# Editing an antibody Fv against a DUF2093 protein

The target is a DUF2093 domain-containing protein from Hyphomicrobiaceae.

Target sequence (residues named without a prefix): MSTADTLLGLKTEARVKYLDSDFQVMAPGDFVRCAVTAKPIAISDLKYWSVDLQEPYLNAEVSARRYKELQEQK

Starting Fv (heavy chain H: and light chain L:, each numbered sequentially): VH: QVQLVQSGAEVKKPGASVKVSCKASGYNFTERAIHWVRQAPGQGLEWIGKIQIEIDVQHFNQKFEDRATLTVDRSTSTVYMELSSLRSEDTAVYYCAKNDEGGFAYWGQGTTVTVSS VL: DIQMTQSPSSLSASVGDRVTITCRTSGNIINKLAWYQQKPGKAPKLLIYNANKLQDAVPSRFSGSGSGTDYTLTISSLQPEDFATYYCQHTFSLPPTFGGGTKVEIK

Backbone model:
Amino acid sequence: MSTADTLLGLKTEARVKYLDSDFQVMAPGDFVRCAVTAKPIAISDLKYWSVDLQEPYLNAEVSARRYKELQEQK
Amino acid sequence: QVQLVQSGAEVKKPGASVKVSCKASGYNFTERAIHWVRQAPGQGLEWIGKIQIEIDVQHFNQKFEDRATLTVDRSTSTVYMELSSLRSEDTAVYYCAKNDEGGFAYWGQGTTVTVSS
Amino acid sequence: DIQMTQSPSSLSASVGDRVTITCRTSGNIINKLAWYQQKPGKAPKLLIYNANKLQDAVPSRFSGSGSGTDYTLTISSLQPEDFATYYCQHTFSLPPTFGGGTKVEIK
């Protein structure tokens, strides 16, 4: 979230259940990891996810890329 | 059994702030975010934002980021939406809503906010 | 942000008519779409979620279909209580934006 939080080592990975237009924090934390890029996403910046796969995504482009990859599997 | 009950109507002058409450009951309050939606007279629905209650994290429609604030009182299971620097265009009915699996299944009764000089 | 274009903005219909309302999105929302009914002075009521799933206690004359960027709400036989305004909303990402609405009027 903030640079101060990072410098203090206060970052904790949240465990999140993803829902349509919403999500539920199951274990408190500051971030989740993008399922595609492995980059951290602050909860306050989290806007893209898959309910079906329970996967968070860094942004719209990564979300779209993941969808295309899954359609090409087979 | 899920109920969202909002505070009463408000009349404000341009430049003022308004604070609307939404009291939740009938479910585990921290389990779901509370969303806010408004509707100007004769217009459509506009999503304002949500608050993730268990961690006090807010998300906003970019249009409202500078003026809107969501807060929570866990002891009363109540969320507050505050909108500052009011303009006549902010005249609307303001709703709180709660998601259930696939959409906003539960809505407050709405709070009319009128901004006029 | 995903833009929602709803059409028509209004329509006139008679009791018993089949009514279709469309919602087009600016990006693929992978069936993450909800439909709402709203009557004057009332909060919206959820009818359909995930494009084609009927919310509890909603009459079966309401149905949803579509995929990708094109979605449809159908009322198979319009009833007097169905005269209302209908809104689509995507539930794919934040912000979960709404369509502009379709007012369904008698006659």

All structures and outcomes below are predictions from a structural model, plausible but untested by experiment.

## Design 1: H:E31K and H:E54D

Together, H:E31K and H:E54D are predicted to destabilize the complex severely, so the starting Fv remains the parent, the best design so far. In it, H:Glu31 of CDR-H1 only grazes target Gln24, while H:Glu54 of CDR-H2 rests against Val25 and hydrogen-bonds to its backbone.

The model cannot place the edited Fv reliably. Aspartate may be too short to reach Val25, but the charge reversal at H:31 could also be responsible.

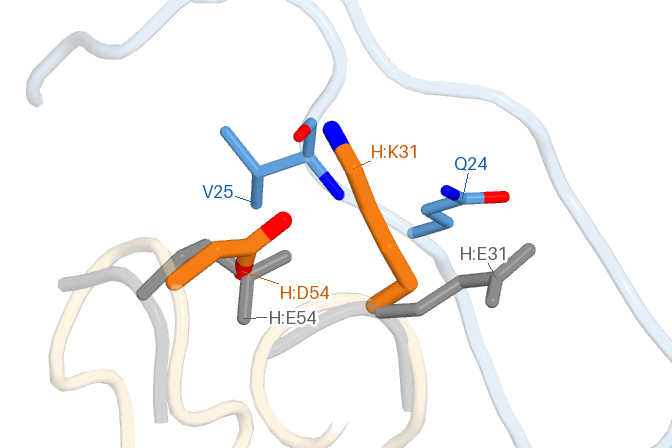
H:E54D and H:E31K are laid onto the parent's pose near Gln24 and Val25, with old side chains gray, new ones orange and target residues blue. These views use one predicted model apiece and draw its polar contacts as dashes; only those that persist from model to model count as bonds in the text.

## Design 2: L:S93A

L:S93A is predicted to improve binding and becomes the parent. Serine and alanine at this CDR-L3 position both lie against target Tyr48. The serine hydroxyl has no hydrogen bond to the target, so removing it may lower the cost of shedding water beside the aromatic ring.

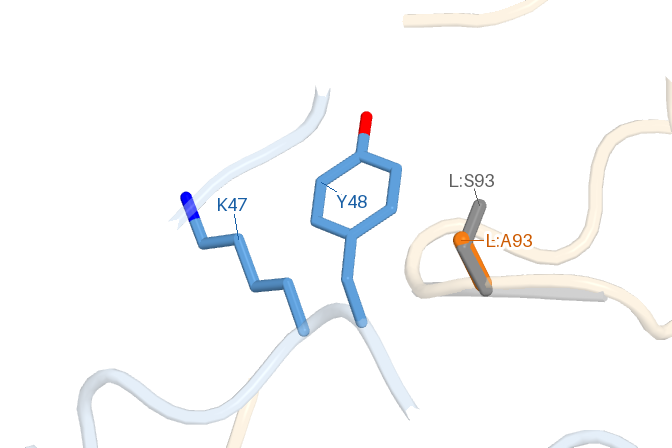
L:S93A is shown beside target Lys47 and Tyr48.

## Design 3: H:N99W and H:G102N

With H:N99W and H:G102N, the Fv is far less likely to bind, by the model, and both edits are dropped. In the parent's CDR-H3, H:Asn99 hydrogen-bonds to target Ser21 and the Asp20 backbone, and H:Gly102 brushes Asp20.

No dependable arrangement emerges after the edits. Both add bulk next to the same target loop, so crowding is plausible, as is loss of the asparagine's bonds.

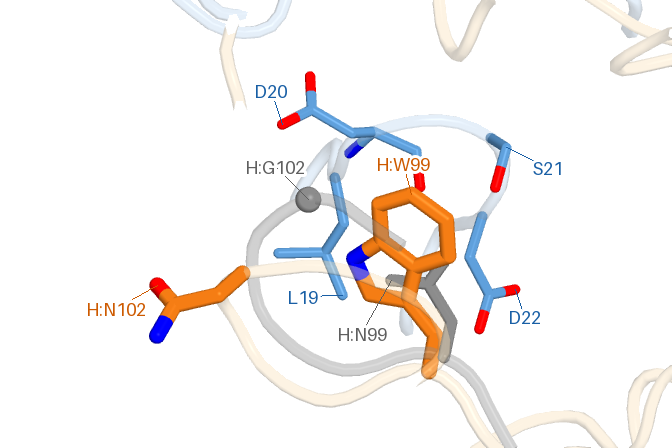
H:N99W and H:G102N appear with target Leu19, Asp20, Ser21 and Asp22.

## Design 4: L:F92Y

L:F92Y ranks lower than the parent and is not kept. Like phenylalanine, tyrosine in this CDR-L3 position sits against target Tyr48, and it adds a hydrogen bond to Ser63. The contacts alone do not explain the decline, though a new bond need not repay the cost of taking a hydroxyl out of water.

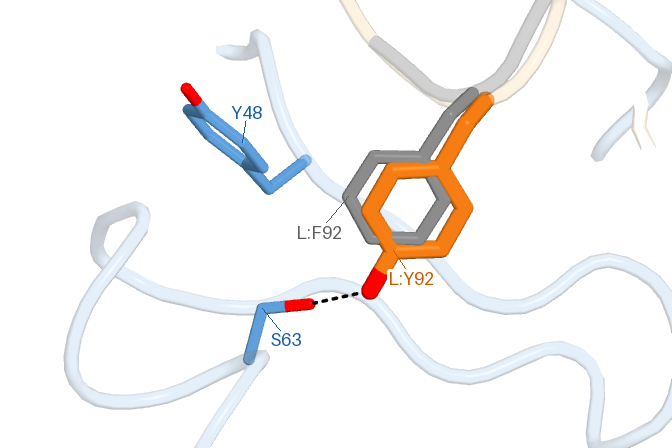
L:F92Y is drawn with target Tyr48 and Ser63.

## Design 5: H:R32N

The model predicts that H:R32N greatly impairs binding, so arginine stays. In the parent, H:Arg32 of CDR-H1 lies along target Leu19 and hydrogen-bonds to Gln24. With asparagine, the Fv's placement becomes uncertain, perhaps because the short, neutral side chain lacks arginine's reach and charge.

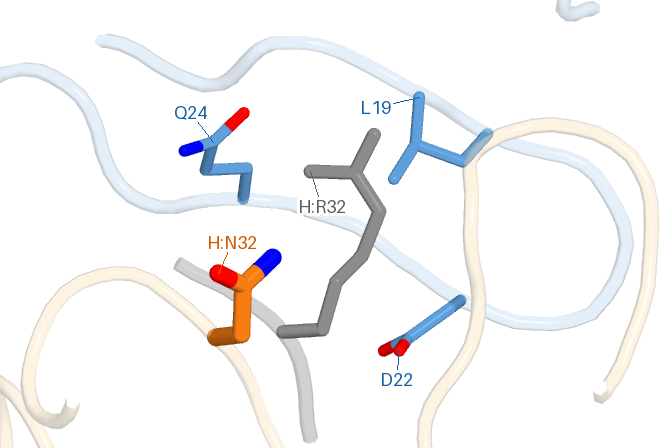
H:R32N is shown near target Leu19, Asp22 and Gln24.

## Design 6: H:E54Q and L:I30V

The pair H:E54Q and L:I30V is predicted to stabilize the complex, and both carry forward. H:Gln54 keeps the contact with target Val25 and the bond to its backbone, while L:Val30 in CDR-L1 meets Tyr67 as isoleucine did. Elsewhere, H:His59 gains a hydrogen bond to the Leu46 backbone, and H:Arg32 loses its bond to Gln24.

Glutamine preserves glutamate's length, removes its charge and can donate as well as accept hydrogen bonds, which may suit a target strand. Neither edit can be credited alone, however.

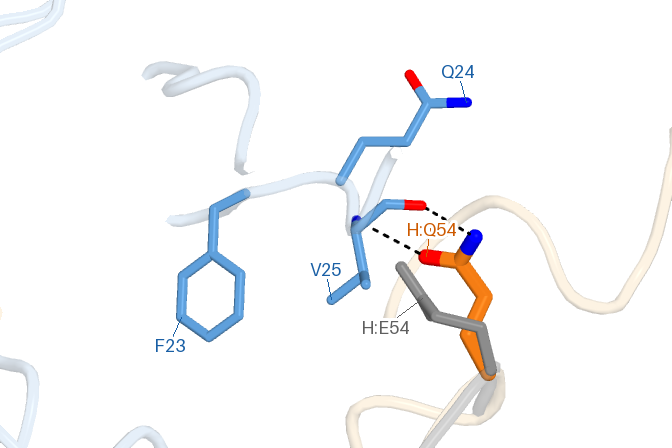
H:E54Q appears alongside target Phe23, Gln24 and Val25.

## Design 7: H:R32H and L:K32S

Combining H:R32H with L:K32S ranks far worse, leaving the parent unchanged. L:Lys32 of CDR-L1 forms salt bridges with target Asp20 and Asp52, whereas serine scarcely reaches Asp20. Histidine at H:32 gives up the Leu19 contact and only skims Gln24.

Hydrogen bonds also shift, appearing at H:Glu31 and H:His35 and disappearing at H:Ala33, H:Gln54 and H:His59. Removing positive charge near acidic target residues is a likely cause, though each edit's share is unknown.

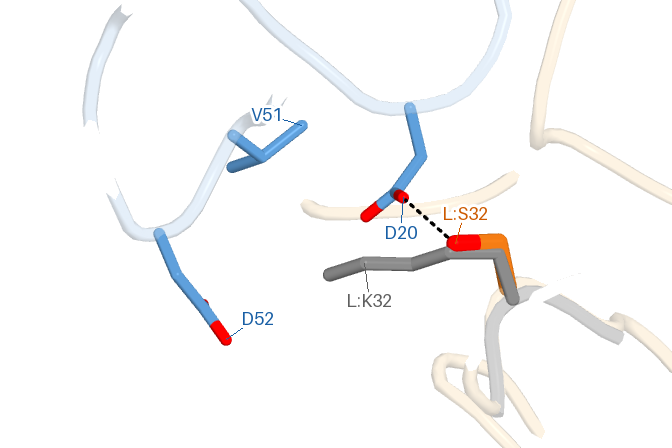
L:K32S is shown with target Asp20, Val51 and Asp52.

## Design 8: H:Q58R and L:L94I

H:Q58R with L:L94I makes binding less likely, by the model, and is set aside. Either residue at H:58 makes only glancing contact with target Ser44. L:Ile94 retains leucine's contacts with Lys47 and Trp49 and its backbone bond to Lys47, and H:His59 even gains a bond to the Ser44 backbone. These contacts leave the result unexplained.

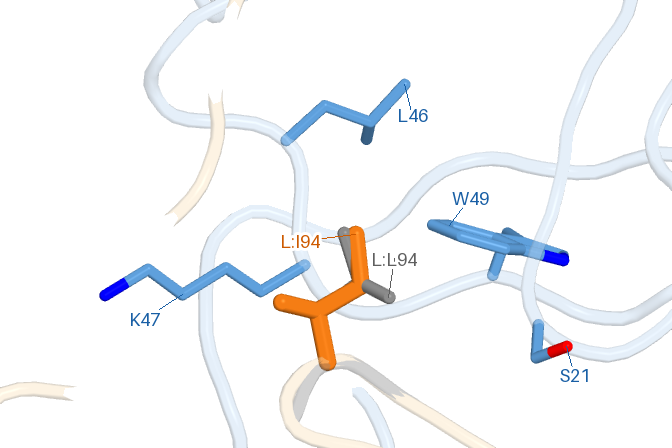
L:L94I is drawn among target Ser21, Leu46, Lys47 and Trp49.

## Design 9: L:N28H

L:N28H ranks higher and gives the new parent. L:Asn28 of CDR-L1 hardly engages the target, just brushing Gln71. Histidine instead leans against Tyr67 and hydrogen-bonds to it, suggesting that a polar ring suits this helix residue. The H:Glu31 backbone also gains a bond to Gln24, and L:Leu94 gains contact with Ser21.

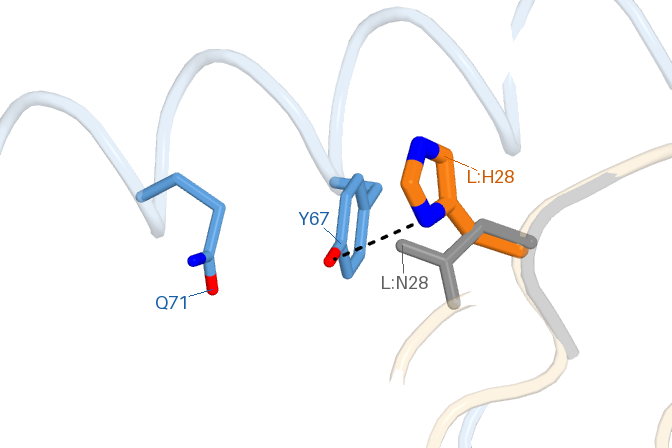
L:N28H appears with target Tyr67 and Gln71.

## Design 10: H:N99G

H:N99G is predicted to impair binding, so asparagine is retained. Its hydrogen bonds to target Ser21 and the Asp20 backbone give way to a faint contact with Asp22. H:Arg32 regains its bond to Gln24 but loses a salt bridge that it makes with Asp22 in the parent. Glycine probably leaves the target loop less well held and may also loosen CDR-H3.

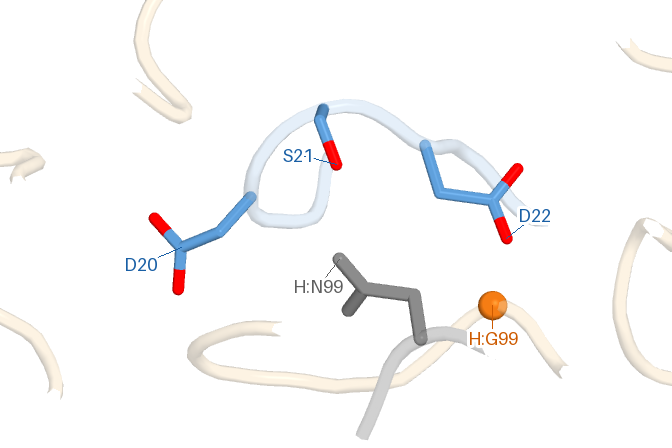
H:N99G is shown by target Asp20, Ser21 and Asp22.

## Design 11: H:Q52Y

The CDR-H2 edit H:Q52Y is predicted to destabilize the complex and is discarded. Glutamine contacts target Phe23 and hydrogen-bonds to its backbone. Tyrosine spreads over Phe23, Gln24 and Val25 and bonds to the Val25 backbone instead, while the H:Ala33 backbone loses its bond to Asp22. Broader contact apparently does not make up for the original bonding pattern.

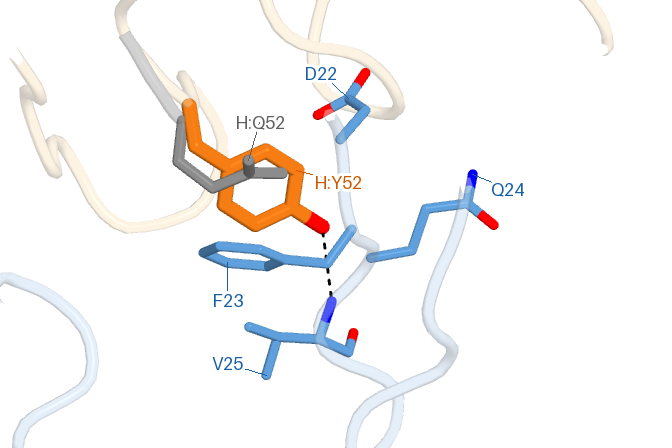
H:Q52Y is drawn with target Asp22, Phe23, Gln24 and Val25.

## Design 12: H:Q54E and L:H28N

Restoring two starting residues through H:Q54E and L:H28N ranks much lower, and the parent stands. H:Glu54 still touches target Val25 but lacks the bond to its backbone, and L:Asn28 loses histidine's bond and close contact with Tyr67. CDR-H1 also loses polar contacts with Asp22 and Gln24. The result fits the earlier gains without separating the two positions.

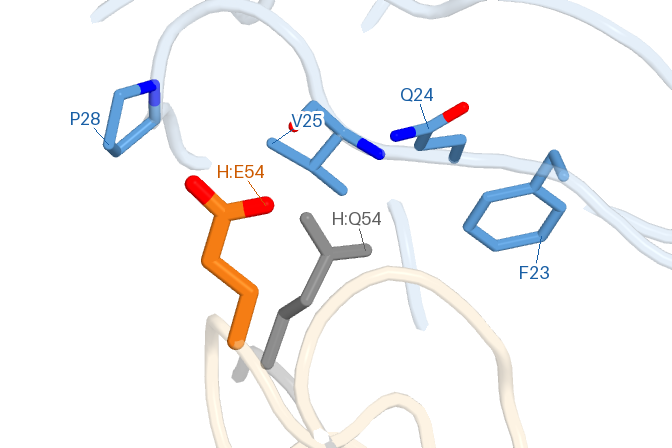
H:Q54E appears near target Phe23, Gln24, Val25 and Pro28.

## Design 13: L:A93P

By the model, L:A93P leaves the Fv much less likely to bind, so alanine stays. L:Ala93 rests on target Tyr48, but the proline design has no trustworthy predicted placement. Proline restricts the backbone and removes its amide hydrogen. That may distort a stretch of CDR-L3 where L:Thr91 and L:Leu94 bond, backbone to backbone, with Ser21 and Lys47 respectively.

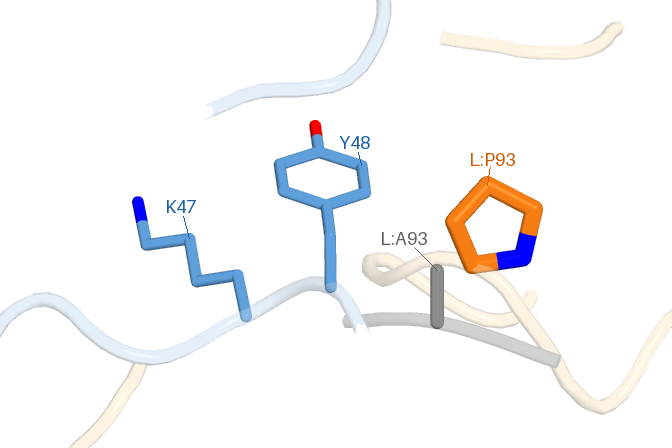
L:A93P is shown beside target Lys47 and Tyr48.

## Design 14: L:P96I

L:P96I is predicted to stabilize the complex and joins the parent. Both residues contact target Ser21 from CDR-L3, so the visible changes lie elsewhere. H:Ala33 settles against Asp22, H:His59 bonds to the Ser44 backbone, and H:Asn99 trades its hydrogen bond with Ser21 for close packing.

The salt bridge from H:Arg32 to Asp22 and the contact of L:Leu94 with Ser21 are lost. Isoleucine may fill the space by Ser21 better, but these mixed changes point to no single cause.

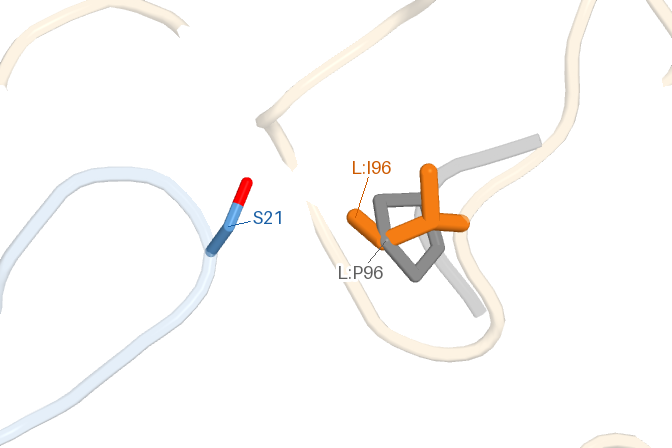
L:P96I is drawn with target Ser21.

## Design 15: H:N99G

On the parent carrying L:Ile96, H:N99G ranks far worse and is dropped. Asparagine's bond to the target Asp20 backbone and its packing against Ser21 and Asp22 shrink to a slight touch on Asp22. H:Gln54 also loses its bond to Val25. New contacts, including a salt bridge from H:Glu101 to Lys17, do not appear to compensate. The penalty exceeds that in design 10, suggesting that an edit's cost depends on its surroundings.

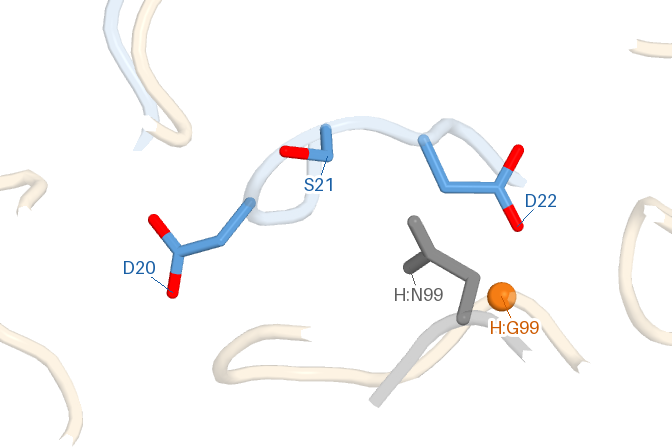
H:N99G appears with target Asp20, Ser21 and Asp22.

## Design 16: H:N99G and H:E101K

Pairing H:N99G with H:E101K is predicted to impair binding, and neither is adopted. Unlike asparagine, H:Gly99 has no lasting target contact, while H:Lys101 grazes Asp20 as glutamate does. H:Arg32 recovers its salt bridge with Asp22, but the H:Gly102 backbone loses a bond to Asp20. The decline is milder than with H:N99G alone on this parent, for reasons the contacts do not settle.

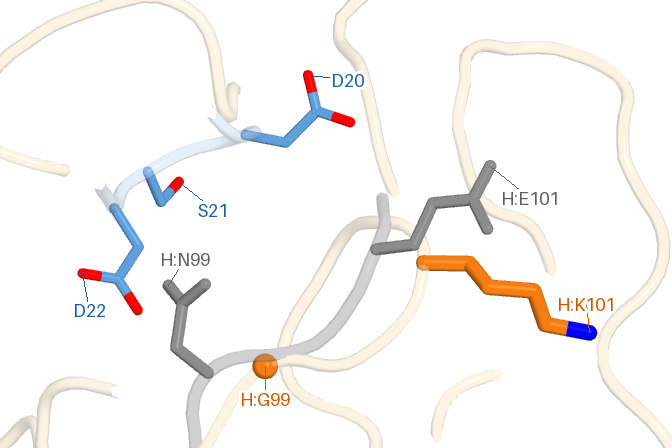
H:N99G and H:E101K are shown near target Asp20, Ser21 and Asp22.

## Design 17: H:D100S and L:N50P

H:D100S and L:N50P together are predicted to destabilize the complex strongly, so the parent is kept. H:Asp100 in CDR-H3 and L:Asn50 in CDR-L2 only skim target Asp20, and their replacements make no consistent contact.

Although L:Tyr49 gains a bond to Asp20, H:Ala33, H:His59 and H:Asn99 lose interactions with Asp22, Ser44 and Ser21 respectively. The harm may be indirect, through a change in the shape of either edited loop.

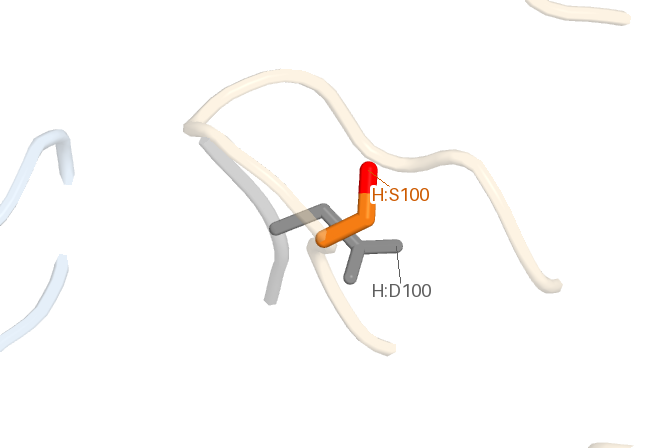
H:D100S is shown with no target residue near enough to draw.

## Design 18: H:E101K

H:E101K alone ranks lower and is not carried forward. Lysine might seem a natural partner for target Asp20, but like glutamate it stays at the edge of contact. Meanwhile, the salt bridge to Asp22 passes from H:Lys50 to H:Arg32, and H:Ala33 loses its packing there. This rearrangement may cost more than the added positive charge offers.

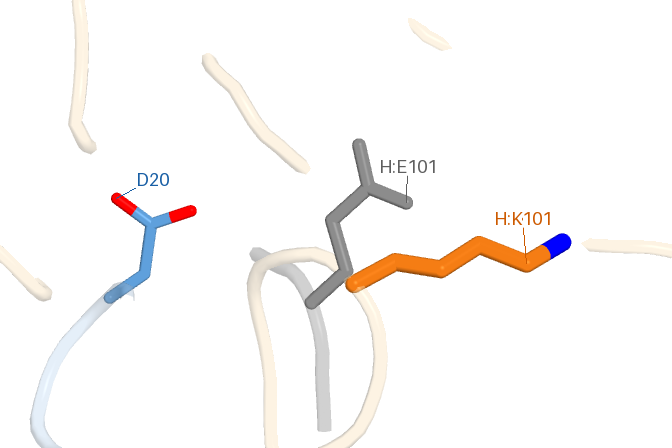
H:E101K is drawn beside target Asp20.

## The final design

Design 14 is the best overall and ranks far better than the starting Fv. It carries H:E54Q, L:N28H, L:I30V, L:S93A and L:P96I, and the model is confident of its interface.

Final sequence: VH: QVQLVQSGAEVKKPGASVKVSCKASGYNFTERAIHWVRQAPGQGLEWIGKIQIQIDVQHFNQKFEDRATLTVDRSTSTVYMELSSLRSEDTAVYYCAKNDEGGFAYWGQGTTVTVSS VL: DIQMTQSPSSLSASVGDRVTITCRTSGHIVNKLAWYQQKPGKAPKLLIYNANKLQDAVPSRFSGSGSGTDYTLTISSLQPEDFATYYCQHTFALPITFGGGTKVEIK

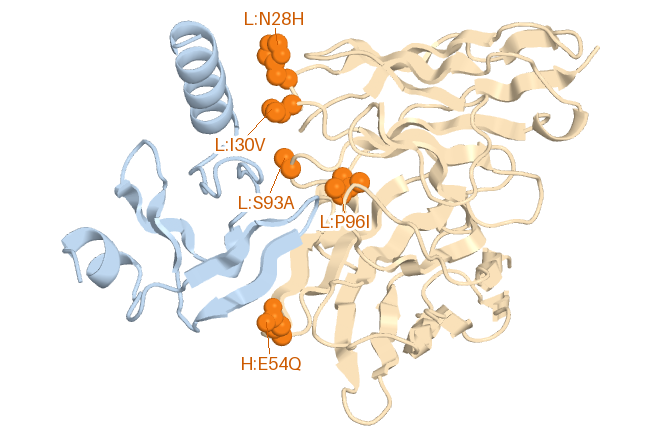
The whole final complex shows the target in pale blue and the binder in pale orange, with side chains that differ from the start as orange spheres.

## What this target wants from a binder

Around the target loop from Asp20 to Ser21 and the adjoining Asp22, the predictions favor precisely placed polar groups. L:Lys32 pairs with Asp20 and Asp52, H:Lys50 pairs with Asp22, and the backbones of H:Ala33, H:Gly102 and L:Thr91 add hydrogen bonds. Asparagine is preferred to glycine at H:99, and isoleucine to proline at L:96. Arginine is worth keeping at H:32, since both designs that replace it rank far lower.

Along the strand from Phe23 to Val25, the favored design uses glutamines at H:52 and H:54 to bond to the target backbone. Beside them, nonpolar H:Ile55 and H:Val57 cover Ile43, and H:His59 bonds to the backbones of Ser44 and Leu46.

The light chain covers a set of aromatic target residues. The model favors phenylalanine at L:92 and alanine at L:93 against Tyr48, in each case over the hydroxyl-bearing counterpart. L:Leu94 meets Lys47 and Trp49, and Tyr67 is matched by a polar ring at L:28, with L:Val30 alongside.

The predictions argue against a bulky ring at H:52, proline at L:93, lysine at H:101, and enlarging H:99 and H:102 together. Overall, they favor modest edits that largely preserve the backbone hydrogen bonds, and an added contact alone does not ensure a higher rank.